# A minibinder for an arthropod NTF2-related export protein

The target is an NTF2-related export protein from an arthropod, possibly a single domain of it: MALNPSYEAIGKGFVQQYYALFDDPAQRPNLINMYNTESSFMTFEGLQIQGAIKIMEKLTSLSFQKINRIITAIDSQPMFDGGVLINVLGRLQADEDPPHAFSQTFVLKPLGQSFFCQHDIFRLGIHDTI

The starting binder has 64 residues: DELRRKLIEELASFLPGMGRALRELIERGASPEEIAEAAEAIARVYRRYVREAEREERRARARQ

The predicted pose of the binder on its target:
């Protein structure tokens, strides 16, 4: 499988769609459709979670009703298997919490004519003293 | 009635996706334990949304 020449557009589009669903609590559970039921893997602030259903349980357990998100960078790279590696930097303010820097890494894999999220790593910038 | 309608709308928005994911797990030959864990996770998600809907109803009534 060759490198996908559309990697930048695919990465940017995925990030826009992902956060459109995540940032709306009513739509957040629909993120389950972006993960594989058995093999998708998430590390959320160091907690390792496997499979779309458990990933969705984690994401819906977040008590975020109002989210202000600012994306400052989206970097995408093509992968040899036709996938797309994506790194996102920005700031996230949930509800009445203080705003925090965040980073999120996605690895998308091809599935027919579309993509699914095989890997997802999320970190808040509360680790700035390390 | 308003709470019930809101809850039904929220359940309609995410339960079909959860059901599809569970069906896919079964079809791919997941172990009985993996299937049980997935069903339990779905139940926990549902209960969380019910609790949130109940909190919203209580807050709305307190403002009356």
């Amino acid at each position: 499988m060759a490198l996908n020449p559309s990697y930048e557009a695919i990465g940017k589009g995925f990030v826009q769609q992902y956060y459109a669903l995540f940032d709306d609590p009513a739509q957040r559970p629909n993120l389950i459709n972006m993960y594989n039921t058995e093999s998708s893997f998430m590390t959320f602030e160091g907690l390792q979670i496997q499979g779309a259903i458990k990933i969705m349980e984690k994401l819906t357990s977040l008590s975020f009703q109002k989210i202000n998100r600012i994306i400052t960078a989206i970097d995408s790279q093509p992968m040899f298997d036709g996938g797309v590696l994506i790194n996102v930097l920005g700031r996230l303010q949930a509800d009445e919490d203080p705003p925090h820097a965040f980073s999120q890494t996605f690895v998308l894999k091809p599935l027919g004519q579309s993509f699914f999220c095989q890997h997802d790593i999320f970190r808040l910038g509360i680790h700035d003293t390390i | 009635d308003e709470l019930r309608r809101k809850l039904i709308e929220e359940l309609a928005s995410f339960l079909p996706g959860m059901g599809r994911a569970l069906r896919e797990l079964i079809e791919r030959g997941a172990s009985p334990e993996e299937i049980a864990e997935a069903a339990e996770a779905i139940a926990r998600v549902y209960r969380r949304y019910v609790r949130e809907a109940e909190r919203e109803e209580r807050r709305a009534r307190a403002r009356q």

The site on the target combines helical residues (Arg28, Pro29, Asn30, Ile32, Ile53, Lys54, Met56, Glu57, Thr60 and Ser61) with loop residues (Pro25, Asn36, Thr37, Glu38 and Gln65). All structures and binding outcomes here come from computation, and none has been measured. The starting binder, which is the first running best, has no reliable placement on the target.

## Step 1: R20Y and E37R

R20Y puts an aromatic ring on binder helix 1, and E37R reverses a charge on helix 2. Without a reliable placement, neither old residue has contacts to report. With the pair tried, predicted binding drops. The variant is also unplaced, so contacts offer no explanation, and the starting design stays.

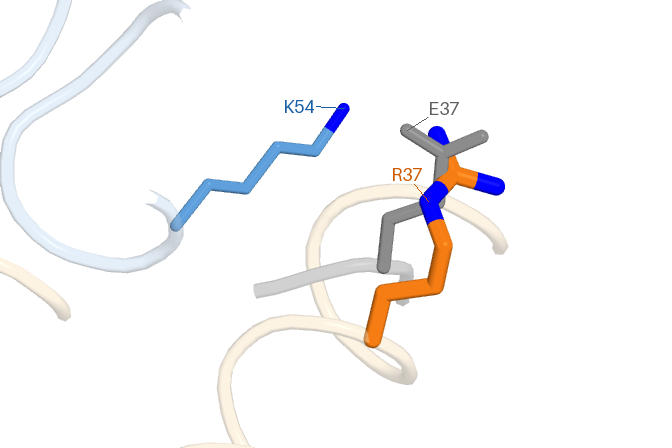
E37R beside target Lys54, with the old side chain gray, the new one orange and target residues blue. The close-ups each come from a single predicted structure, whose polar contacts are dashed; only those that persist from model to model count as bonds in the text.

## Step 2: G17L

G17L replaces a helix 1 glycine, which has no assignable contacts, with leucine. Introduced alone, it is a predicted improvement for binding. The binder now settles on the target, with Leu17 against target Ile32. Leucine probably supplies a hydrophobic anchor and may also steady the helix, which glycine tends to loosen. G17L is carried forward.

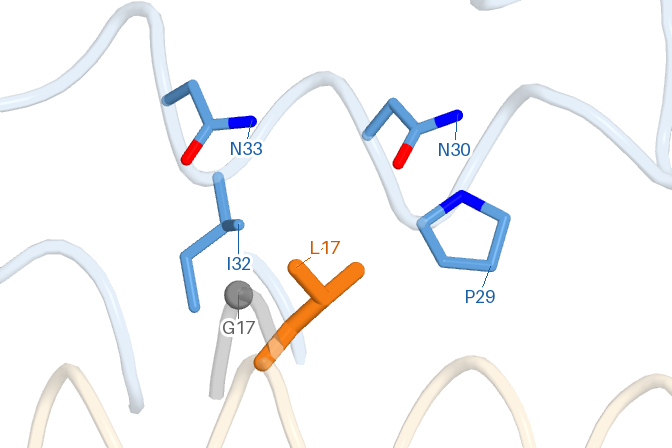
G17L with target Pro29, Asn30, Ile32 and Asn33.

## Step 3: E24S and V45K

Binder Glu24 rests on target Thr37, and binder Val45 on target Glu57. If E24S and V45K are applied, binding is expected to go down sharply. The model can no longer place the binder, and both changes are dropped. Lysine beside a glutamate looks attractive, but it may fit poorly where compact valine packs. Serine could equally be too short to reach Thr37.

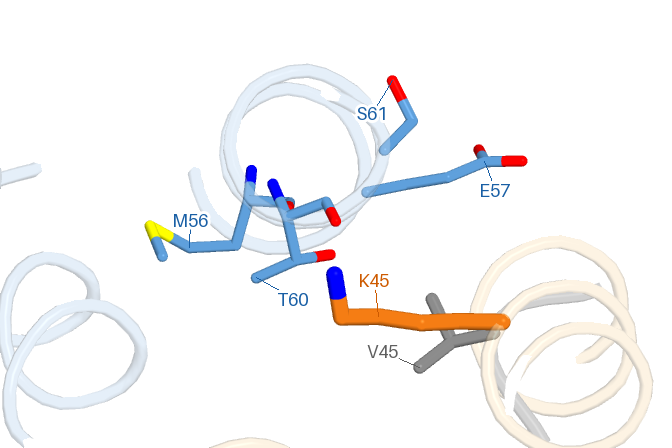
V45K, laid onto the earlier design's pose, with target Met56, Glu57, Thr60 and Ser61.

## Step 4: A41H and I42M

These changes alter neighbors on helix 2, where Ala41 touches target Glu57 and Ile42 touches target Ile53. Together they greatly weaken predicted binding. No dependable pose remains, and neither is kept. Histidine may crowd the target helix, or flexible methionine may fit Ile53 less well than branched isoleucine.

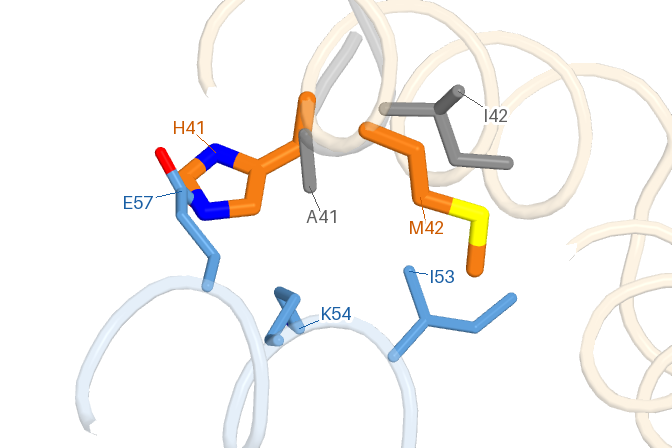
A41H and I42M, laid onto the earlier design's pose, with target Ile53, Lys54 and Glu57.

## Step 5: F14N and R48K

Binder Phe14 covers target Pro29, Met56 and Thr60. Binder Arg48 hydrogen bonds to the backbone and side chain of Thr60 and lies against Thr60 and Ser61. With F14N and R48K tried, modelled binding falls steeply. The placement becomes uncertain, so the running best stands. Asparagine likely suits the largely nonpolar patch poorly, while lysine cannot reproduce arginine's spread of hydrogen bond donors. Either could be responsible.

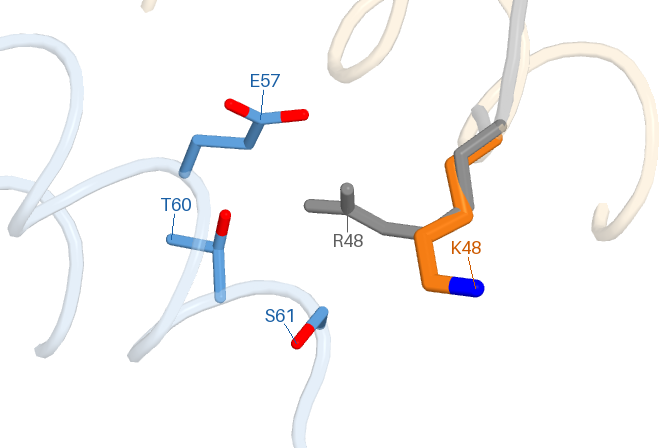
R48K, laid onto the earlier design's pose, with target Glu57, Thr60 and Ser61.

## Step 6: L25M and A41M

Binder Leu25 sits against the target loop at Thr37 and Glu38, and Ala41 against Glu57. Introducing L25M and A41M is a large predicted setback. The binder loses its defined position, and the pair is discarded. Methionine is close to leucine in size but much larger than alanine, making crowding at position 41 the likelier cause, though this step cannot separate them.

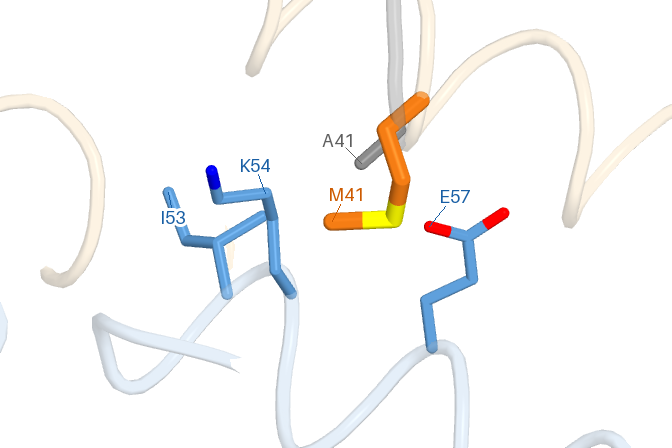
A41M, laid onto the earlier design's pose, with target Ile53, Lys54 and Glu57.

## Step 7: L22M and L25I

Binder Leu22 only grazes target Ile53, while Leu25 meets Thr37 and Glu38. If L22M and L25I are applied, predicted binding goes far down. The complex is no longer modelled reliably, and neither change survives. Both preserve hydrophobicity, so shape may be the issue: isoleucine branches nearer the backbone, and methionine could disturb packing between the binder's helices.

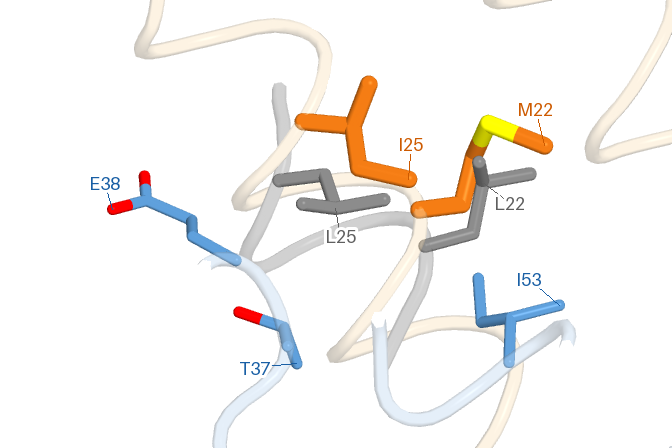
L25I and L22M with target Thr37, Glu38 and Ile53.

## Step 8: K6H and E37V

Binder Lys6 brushes target Gln65, and binder Glu37 forms a salt bridge with target Lys54. K6H with E37V weakens computed binding severely. The variant has no trustworthy pose and is set aside. Valine cannot pair with lysine's charge, so losing the bridge is a plausible cause, although K6H may contribute.

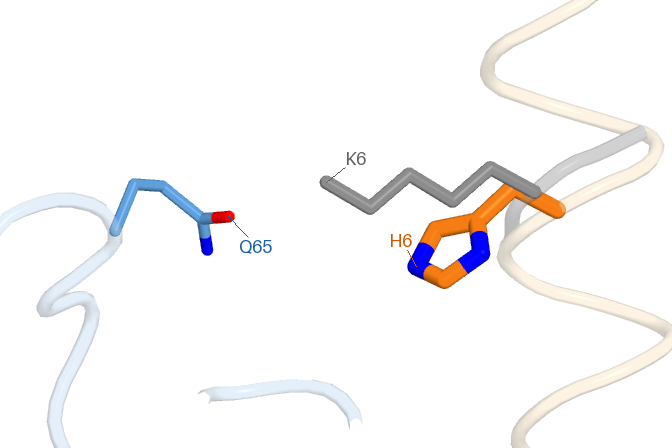
K6H, laid onto the earlier design's pose, with target Gln65.

## Step 9: E10Q and Y46A

Neither Glu10 on helix 1 nor Tyr46 on helix 2 has a consistent target contact. With E10Q and Y46A tried, predicted binding rises greatly. Gln10 now packs against target Pro25 and Ala26, while Ala46 stays out of contact. Binder Arg48 loses its hydrogen bonds and packing with Thr60, so those appear dispensable here.

A neutral amide may sit beside the proline more comfortably than a carboxylate, and removing the tyrosine may let the helices settle differently. Credit cannot be divided, and both changes join the running best.

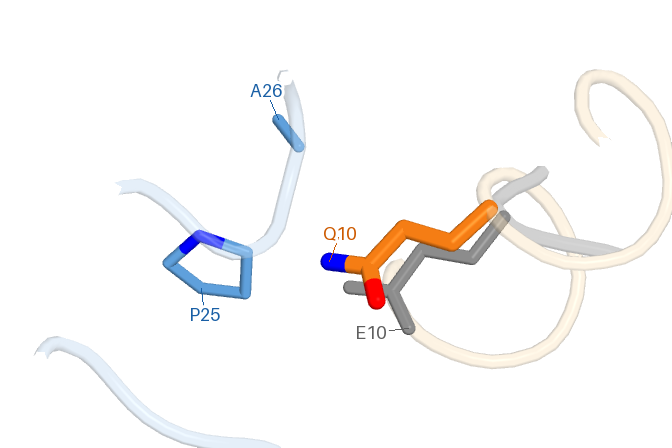
E10Q with target Pro25 and Ala26.

## Step 10: P16V

Pro16 in binder helix 1 has no lasting contact with the target. Introduced alone, P16V is a setback for predicted binding. Valine makes no steady contact either, so the interface does not explain the result. Proline may shape the helix in a way that positions residues 14 and 17, and it is retained.

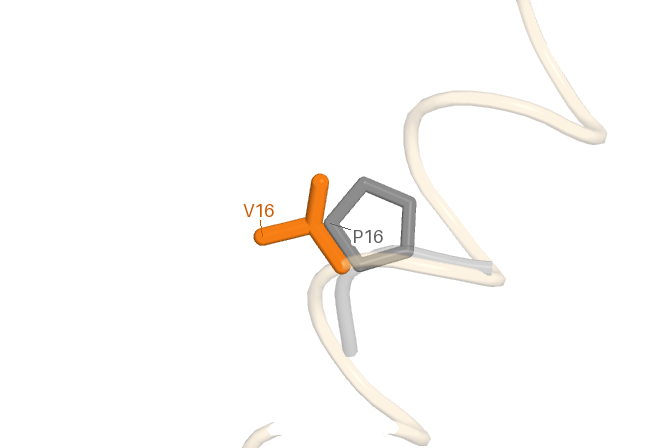
P16V, with no target residue near enough to draw.

## Step 11: F14L and E34T

Binder Phe14 lies on target Pro29, Met56 and Thr60, while Glu34 on helix 2 has no steady partner. If F14L and E34T are applied, binding is predicted to go up. Leu14 keeps all three partners, and Thr34 gains none. Binder Gln10 trades Ala26 for Pro29 and hydrogen bonds to the backbone of Pro25. Binder Met18 reaches target Ile53, and Arg48 leaves Ser61.

The smaller hydrophobe may let helix 1 sit closer, though an indirect effect of E34T is possible. Both changes are carried forward.

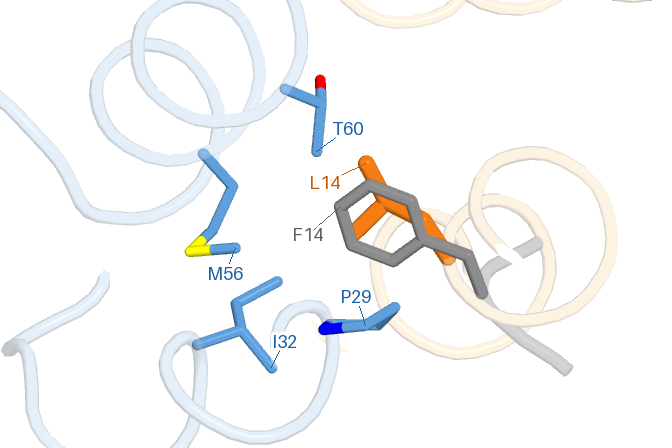
F14L with target Pro29, Ile32, Met56 and Thr60.

## Step 12: L3R and S13D

Binder Leu3 lightly touches target Gln65, and binder Ser13 skims target Pro29. L3R with S13D weakens predicted binding. Arg3 remains marginal, and Asp13 has no steady contact. Gln10 loses its Pro25 hydrogen bond and its packing on Pro29, and Leu14 comes off Met56. Arg48 gains a hydrogen bond to Thr60 and contact with Ser61, apparently too little to offset a looser helix 1. Neither change is kept.

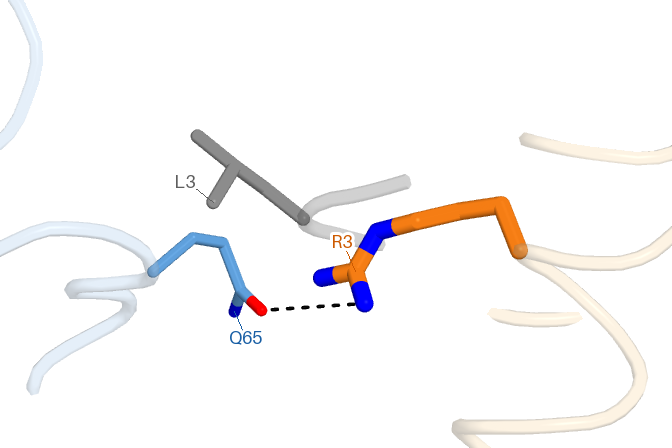
L3R with target Gln65, the old binder laid onto the new pose.

## Step 13: Q10R and A41E

Binder Gln10 hydrogen bonds to the target's Pro25 backbone and touches Pro29, while Ala41 nestles against target Lys54 and Glu57. With Q10R and A41E tried, computed binding drops heavily. The pose becomes unreliable, and the running best holds. Arginine may be too long for glutamine's spot, and glutamate at 41 would bring bulk and like charge up to Glu57.

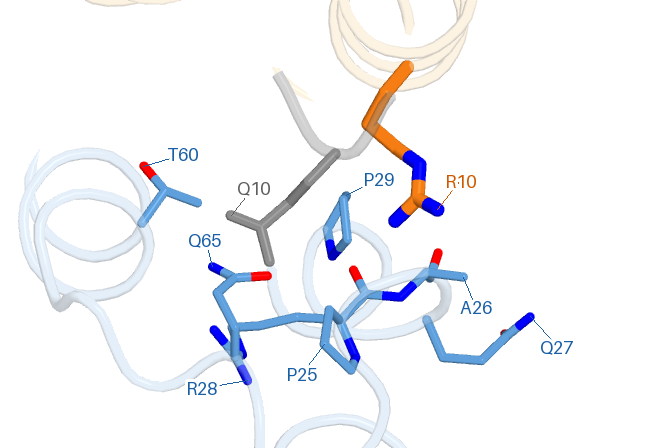
Q10R, laid onto the earlier design's pose, with target Pro25, Ala26, Gln27, Arg28, Pro29, Thr60 and Gln65.

## Step 14: L17I and A41S

Binder Leu17 spans target Pro29 and Ile32, and Ala41 contacts Lys54 and Glu57. Introducing L17I and A41S is a major setback for modelled binding. Ile17 keeps only Ile32. Ser41 touches and hydrogen bonds to Glu57 but loses Lys54. The new bond may not repay the lost packing or the cost of burying a hydroxyl, and both changes are dropped.

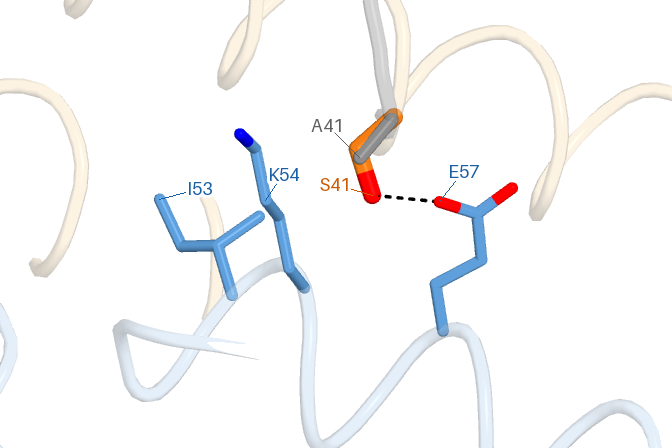
A41S with target Ile53, Lys54 and Glu57.

## Step 15: A41R

Here only Ala41, against target Lys54 and Glu57, is altered. If A41R is applied, binding is expected to go down sharply. The binder cannot be placed with confidence, so alanine stays. Arginine could in principle pair with Glu57, but there is probably no room for it. Together with the histidine, methionine, glutamate and serine variants, this suggests a position that needs a small, nonpolar side chain.

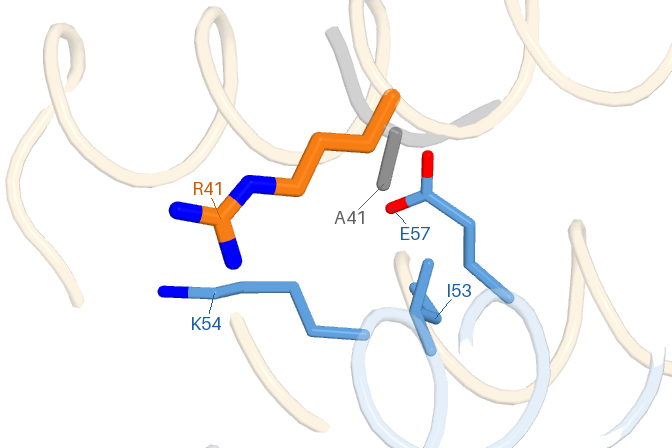
A41R, laid onto the earlier design's pose, with target Ile53, Lys54 and Glu57.

## Step 16: K6R and L25M

Binder Lys6 is at the fringe of target Gln65, and Leu25 rests on Thr37 and Glu38. K6R with L25M leaves predicted binding about unchanged. Both new residues keep the old contacts, and the running best is not replaced. Methionine seems tolerated at 25, which points toward A41M as the problem in step 6, albeit in a different background.

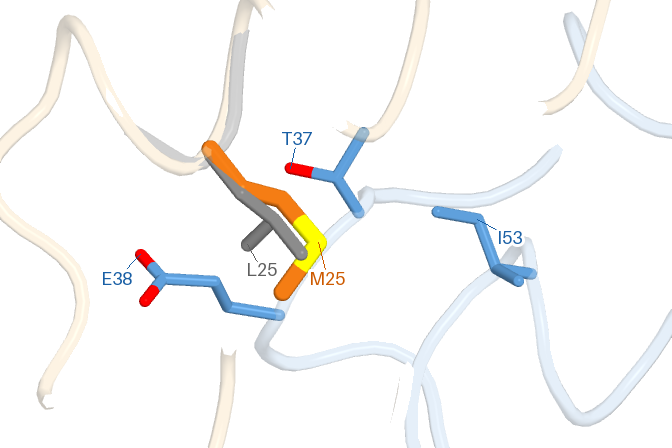
L25M with target Thr37, Glu38 and Ile53.

## What this target wants

The best design overall comes from step 11 and carries E10Q, F14L, G17L, E34T and Y46A. It has a confidently modelled interface and far better predicted binding than the start.

Its sequence is: DELRRKLIEQLASLLPLMGRALRELIERGASPETIAEAAEAIARVARRYVREAEREERRARARQ

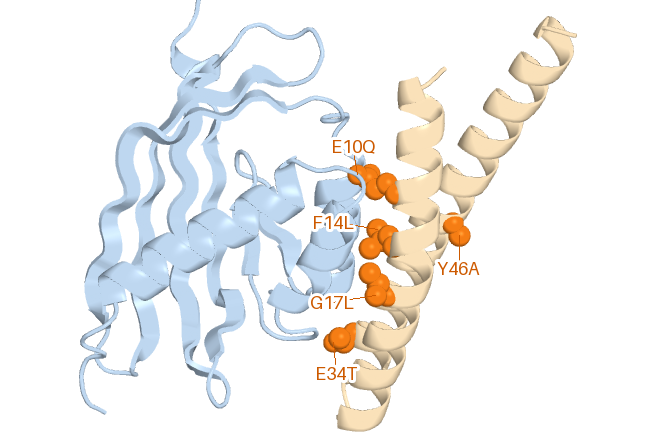
The whole final complex, with the target pale blue, the binder pale orange and side chains that differ from the start as orange spheres.

On binder helix 1, the predictions favor leucines at 14 and 17, covering target Pro29, Ile32, Met56 and Thr60, and a neutral Gln10 that hydrogen bonds to the Pro25 backbone. Binder Met18 and Ala21, joined by Ala38 and Ile42 from helix 2, give target Ile53 nonpolar surroundings. Binder Glu24 and a leucine or methionine at 25 meet the target loop at Thr37 and Glu38.

On helix 2, the favored arrangement is a small, nonpolar Ala41 and a compact Val45 against the target helix, flanked by complementary charges. Binder Glu37 pairs with target Lys54, and binder Arg44 with target Glu57. Arg48 hydrogen bonds to the Thr60 backbone, though extra contacts from it do not track with better predictions.

The predictions argue most clearly against bulk at 41 and against replacing Pro16 with valine. Evidence from paired changes also discourages asparagine at 14, isoleucine at 17 or 25, serine at 41, lysine at 45 and removing the acid at 37.